Side-chain substitutions in a minibinder against an actinomycete DNA-binding protein

The site on this DNA-binding protein from Actinomycetes poses a mixed chemical problem. Its largely helical surface places arginines and a glutamate beside tyrosine, histidine and isoleucine, so a binder must accommodate both signs of charge while covering rings and nonpolar groups. All structures here are computed, and the effect of each change is inferred from predictions rather than measured.

Target sequence: MTSVEKTAVAVPIEQEVHPATDGERHAYLTTAEVAELLRTPVETIRYWRHIGKGPRSFKIGRRVLYDHRDIHDFVNEARNSEDR

Starting binder, 77 residues: GIRILDEDDDYVELFVKAKSEREMFRFIRLIQRVLRKYGASFRIFYDPRYEIYIFVRQSPEIEEIVRELKRVVAENE

Predicted complex (target, then binder):
Amino acid sequence: MTSVEKTAVAVPIEQEVHPATDGERHAYLTTAEVAELLRTPVETIRYWRHIGKGPRSFKIGRRVLYDHRDIHDFVNEARNSEDR
Amino acid sequence: GIRILDEDDDYVELFVKAKSEREMFRFIRLIQRVLRKYGASFRIFYDPRYEIYIFVRQSPEIEEIVRELKRVVAENE
């Protein structure tokens, strides 16, 4: 399933990338929120981070956070790999 | 041996690298046995480089679980 062999779960990106409230879209997400968004087990998101896969992350203190733009890039990369 | 990669309020994240495929699966079996003994919620990932990643959900027993995991793997290296 979710390690390096798991294909990224489709995210309804078209609905998420053009809201009228662009300012809120730069908010950072927790690992649990990313898991929900990508419909992927939390442990898989955590595993990806340790092996250098998955969306780019960063830390503030001990808190691991994700920028929505990096999540979008990850999904787009996965979609392009599947289609090509 | 097993080392802690990170931990937060939800998980302790552990790692161990084995020297061979046989040792890797032996470690996985030992780790599963310990985790099941405590009724832990967990997930294990492994790869062709014999790297094992263990994600254990936080619980009141977590410190004893981690201690026992480290002990059993160290004794079987």

The starting binder meets the site mainly with its strands. Its Tyr11, Phe45, Tyr53 and Phe55 lie against the helical surface, Asp6, Asp8 and Glu13 pair with basic target residues, and Arg43 pairs with the target's Glu43. Substitutions always refer to the binder, and each variant is compared with the working design, the best one so far.

L5R/F45L is predicted to bind far worse. In the working design, Leu5 on the first strand rests against target His50, while Phe45 on the third covers target Glu43, Thr44 and Tyr47. The variant has no reliable placement, so its contacts are unknown. Adding charge near a basic patch and removing a flat ring are both plausible costs.

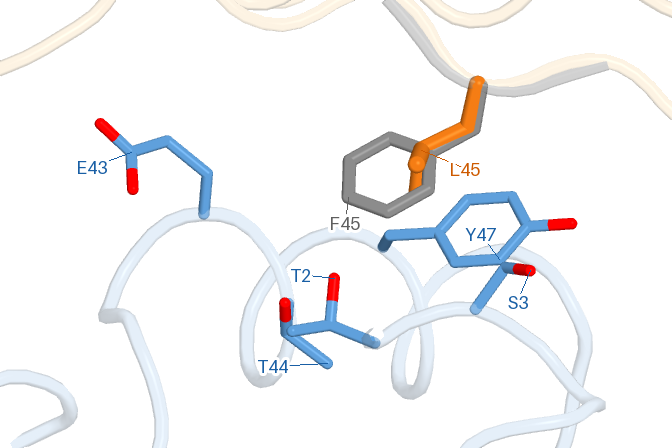
F45L overlaid on the earlier pose near target Glu43, Thr44 and Tyr47, with the old side chain gray, the new one orange and target residues blue. These views use one predicted model apiece and draw its polar contacts as dashes; only those that persist from model to model count as bonds in the text.

With L5Q/F45I, predicted affinity decreases sharply and no dependable complex emerges. Glutamine puts a polar amide where leucine meets target His50. Isoleucine stays hydrophobic, but its branched shape may cover target Tyr47 less well than phenylalanine does.

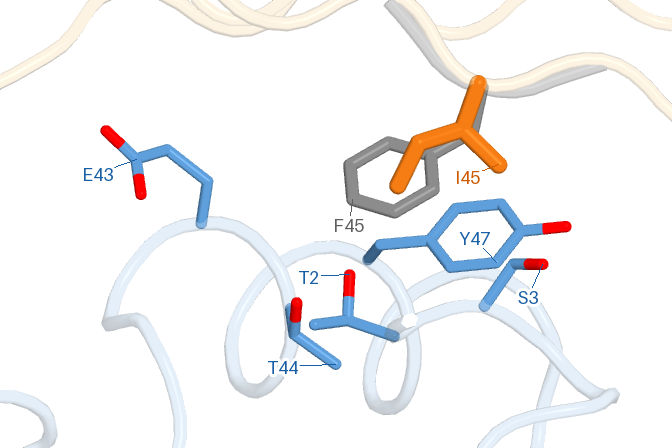
F45I on the earlier pose, with target Glu43, Thr44 and Tyr47.

V16T/P48D is predicted to bind better and becomes the working design. Neither position 16, on the second strand, nor position 48, in a loop, makes steady target contact before or after, so direct contacts do not explain the gain. The pose does shift, and in the new arrangement binder Tyr11 also reaches target Val42, while binder Glu13 adds a salt bridge to target Arg49. Both substitutions are carried forward.

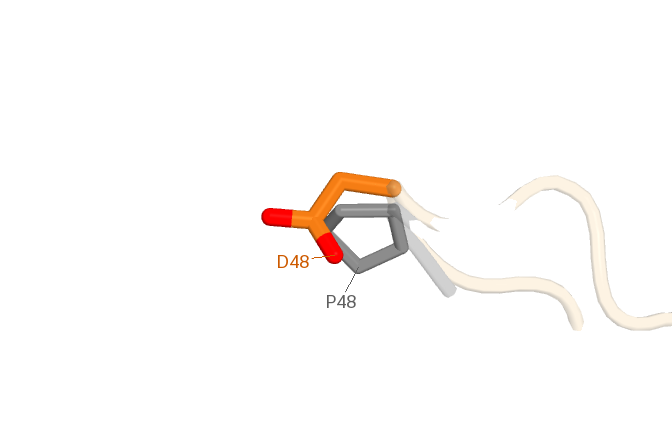
P48D, with no target residue close enough to be drawn.

L5Y/D6E is a much poorer predicted binder, with an uncertain pose. On the first strand, Leu5 touches target His50 and Asp6 forms salt bridges with target Arg49 and Lys59. Glutamate keeps the charge but reaches farther, and tyrosine adds bulk, so either could disturb the fit.

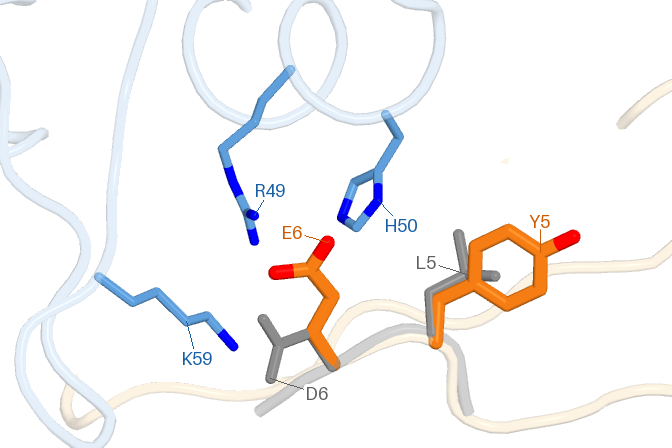
L5Y and D6E on the earlier pose, with target Arg49, His50 and Lys59.

E7S/D8E is predicted to diminish binding greatly. Binder Glu7 only grazes target Arg62, whereas the loop residue Asp8 forms a salt bridge with target Arg46. The variant cannot be placed with confidence, perhaps because it loses one acid and lengthens another beside a basic surface.

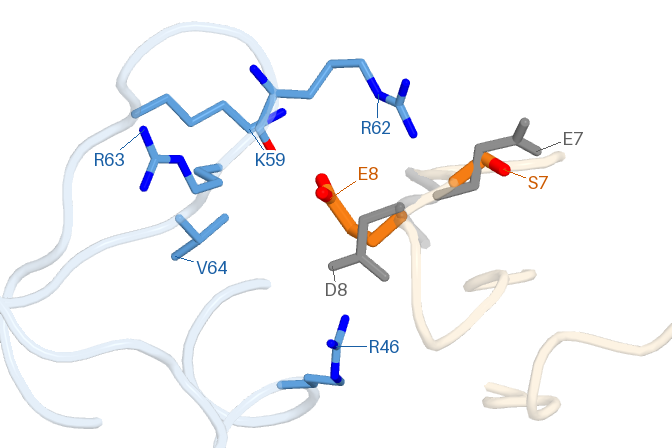
E7S and D8E on the earlier pose, with target residues including Arg46, Lys59 and Arg62.

Predicted affinity also falls steeply for E7V/Y11Q, which finds no settled position. Tyr11, on the second strand, lies against target Val42, Glu43 and Arg46 and hydrogen-bonds to that glutamate. Glutamine can hydrogen-bond but lacks the broad ring, and valine removes the binder's charge near target Arg62.

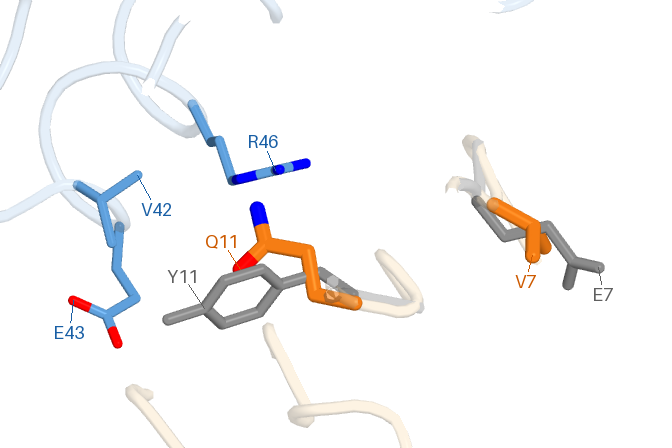
E7V and Y11Q on the earlier pose, with target Val42, Glu43 and Arg46.

D9E/R57Q is predicted to be very harmful. The binder's loop residue Asp9 pairs with target Arg62, and Arg57 on the fourth strand brushes target Glu43. No trustworthy pose shows what replaces these contacts, but a longer acid and a lost positive charge could each weaken the electrostatic match.

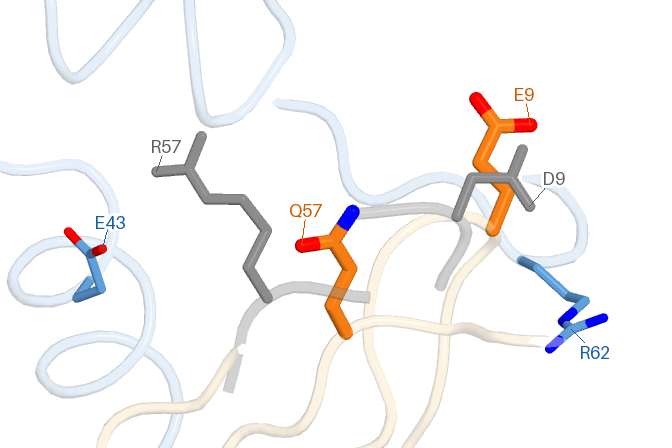
D9E and R57Q, with target Glu43 and Arg62.

L5Q/E7F is predicted to bind much worse, and its placement is unclear. It puts a polar group at the contact with target His50 and a bulky, uncharged ring in place of the acid near target Arg62. Either change to the first strand may be responsible.

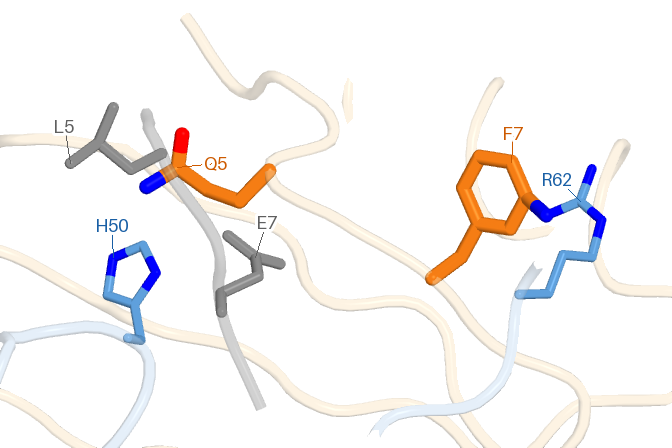
L5Q and E7F, with target His50 and Arg62.

For R43V/F45Y, the predicted loss of affinity is large and the complex is poorly defined. Binder Arg43, on the third strand, both lies along target Glu43 and forms a salt bridge with it, which short, neutral valine cannot reproduce. Tyrosine retains the ring at position 45 but adds a hydroxyl that may be hard to accommodate.

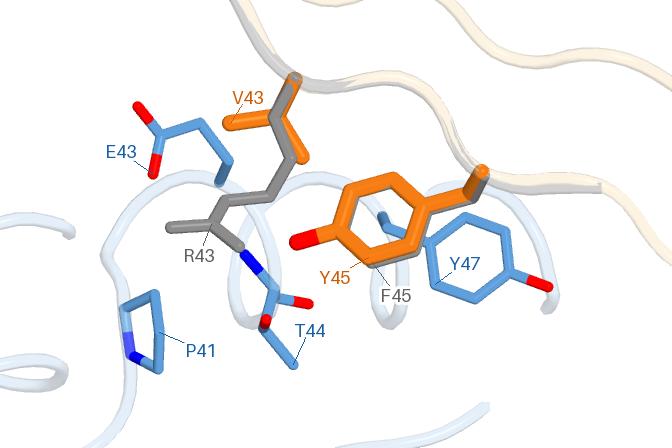
R43V and F45Y on the earlier pose, with target Pro41, Glu43, Thr44 and Tyr47.

L5T/F45I is a far poorer predicted binder, again without a credible pose. Both new side chains are smaller and branch close to the backbone. Such residues suit strands, but here they may fall short of target His50 and Tyr47.

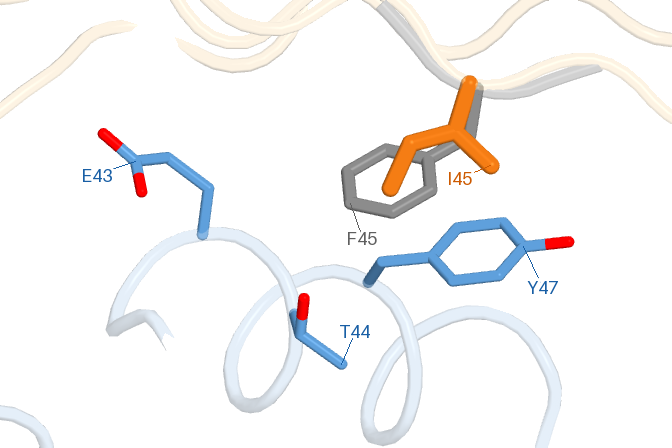
F45I on the earlier pose, beside target Glu43, Thr44 and Tyr47.

L5I/R57Y is predicted to reduce binding severely and leaves the pose unresolved. Isoleucine keeps leucine's size and hydrophobicity at target His50 but changes its shape, while tyrosine removes a positive charge near target Glu43. The pairing leaves open whether isoleucine alone would be tolerated.

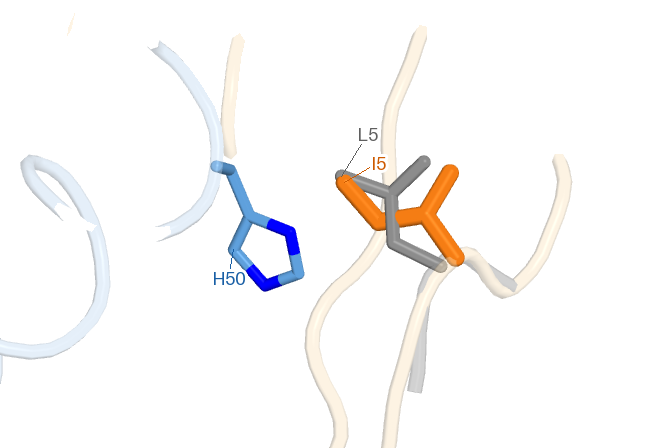
L5I on the earlier pose, with target His50.

With D6R/F45Y, predicted affinity drops markedly and no convincing complex forms. Arginine reverses the charge that pairs with target Arg49 and Lys59, making repulsion a reasonable inference. The added hydroxyl at position 45, facing target Glu43, Thr44 and Tyr47, may also contribute.

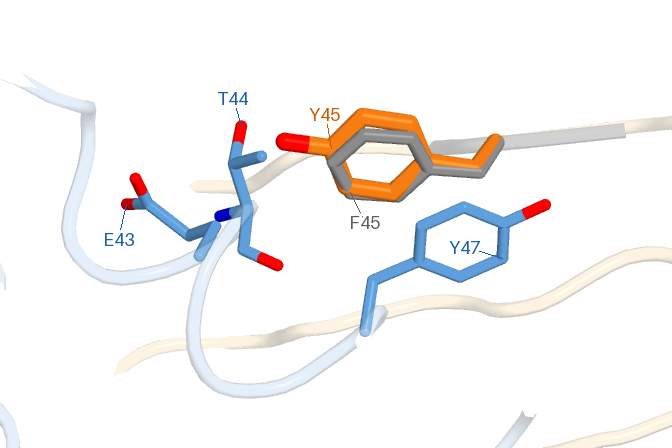
F45Y on the earlier pose, with target Glu43, Thr44 and Tyr47.

F42W/R49G is predicted to be highly detrimental, with no reliable docking. Neither binder Phe42, on the third strand, nor binder Arg49, in a loop, touches the target steadily, so contacts offer no explanation. A larger ring or a more flexible loop might alter the binder's own fold.

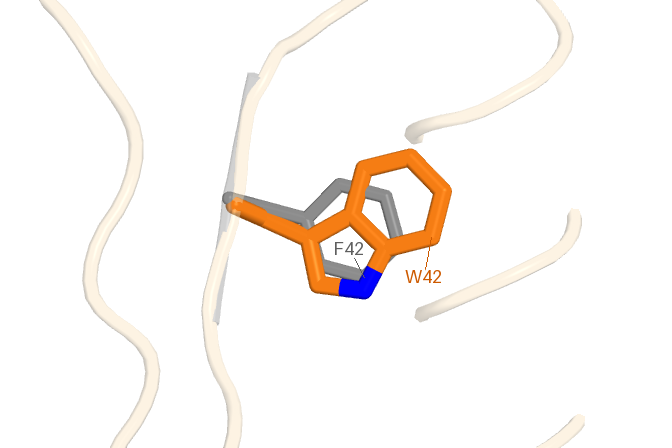
F42W on the earlier pose, with no target residue near enough to be drawn.

R49Q/R57K is also predicted to bind far worse, and its orientation is uncertain. Binder Arg49 has no steady target partner, and lysine preserves the charge of Arg57, which only skims target Glu43. These contacts do not account for so large a loss.

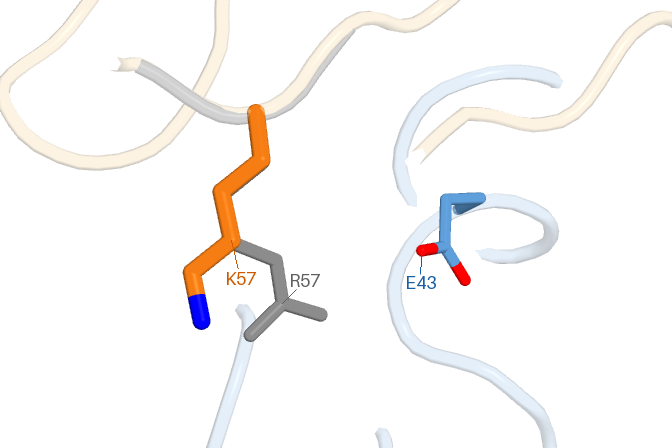
R57K on the earlier pose, with target Glu43.

D8W/R43Y is predicted to diminish binding strongly and yields no firm pose. It replaces the binder's charged partners for target Arg46 and Glu43 with aromatic residues. Rings can lie against such side chains but cannot form salt bridges, which may explain the result.

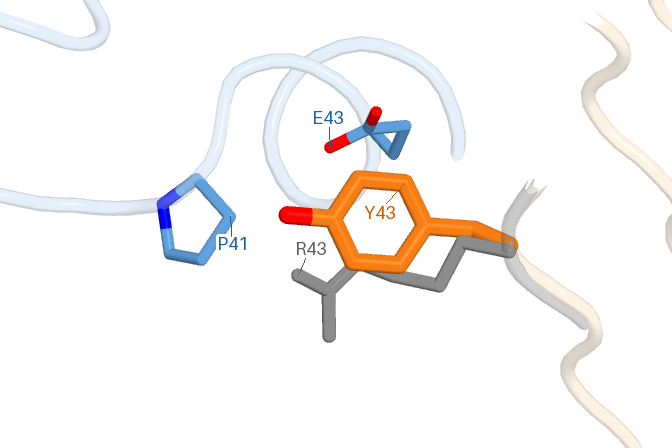
R43Y on the earlier pose, with target Pro41 and Glu43.

Predicted affinity decreases greatly with F45M/F55E, which lacks a well-defined placement. Phe55, on the fourth strand, sits centrally against target Glu43, Arg46, Tyr47 and His50, and Phe45 covers the adjoining surface. Losing both rings probably strips away much of the packing, and the new acid may repel target Glu43.

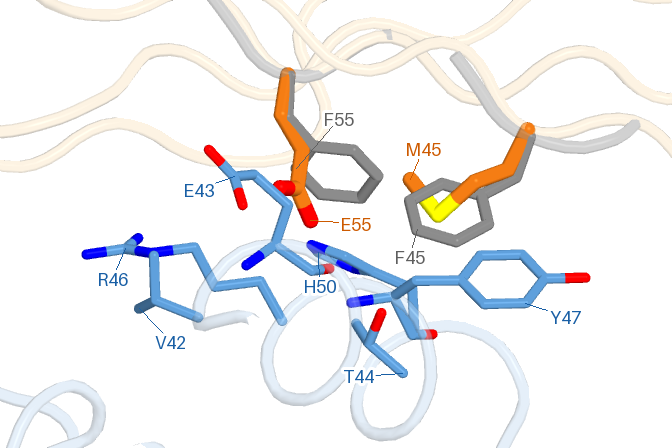
F45M and F55E on the earlier pose, with target residues including Glu43, Arg46, Tyr47 and His50.

I2M/E13D is predicted to boost binding greatly, and both substitutions are kept. Position 2, in a loop, has no steady target contact with either side chain. On the second strand, Glu13 lies against target Arg46 and His50, forms salt bridges with target Arg46 and Arg49, and hydrogen-bonds to the histidine. Asp13 keeps the Arg46 bridge and both interactions with His50, but gives up the Arg49 bridge and the packing against Arg46. The shorter, less flexible acid may fit more precisely, although its effect cannot be separated from that of Met2.

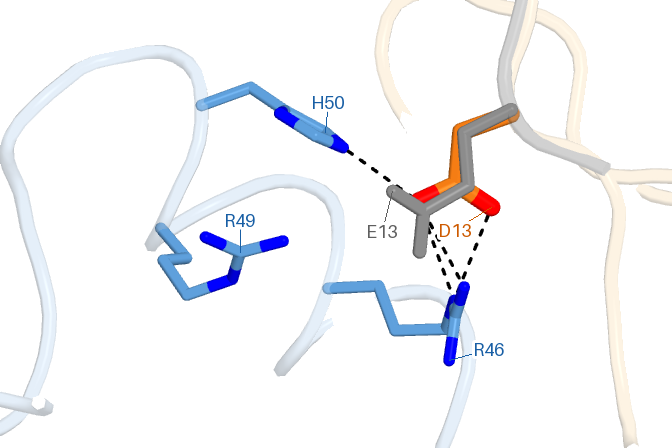
E13D, with target Arg46, Arg49 and His50.

The best design overall is I2M/E13D/V16T/P48D, which is predicted to bind far better than the starting sequence and has a confidently modelled interface.

Final binder: GMRILDEDDDYVDLFTKAKSEREMFRFIRLIQRVLRKYGASFRIFYDDRYEIYIFVRQSPEIEEIVRELKRVVAENE

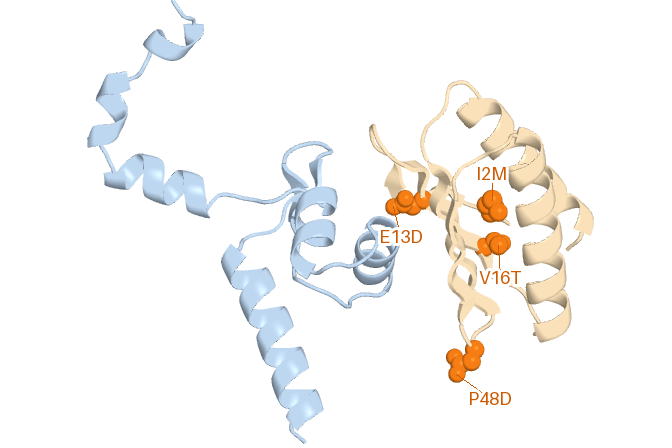
The whole final complex, with the target pale blue, the binder pale orange and side chains that differ from the start as orange spheres.

For this target, the predictions favor an aromatic strand surface bordered by matched charges. Binder Phe45 and Phe55 cover the region around target Glu43 and Tyr47, Tyr53 meets target Tyr47, His50 and Ile51, and Tyr11 combines packing with a hydrogen bond to target Glu43. Binder Leu5 supplies a nonpolar contact to target His50. Short acids suit the basic side, with binder Asp6 facing target Arg49, and Asp8 and Asp13 facing target Arg46. Binder Arg43 provides the positive partner for target Glu43.

The predictions disfavor variants that remove these rings, replace Leu5, lengthen the acids at binder positions 6, 8 and 9, or neutralize or reverse paired charges. Even conservative changes and those away from the interface can accompany large predicted losses. Because every variant carries two substitutions and Tyr53 is never varied, these preferences describe the interface as a whole more securely than any single residue.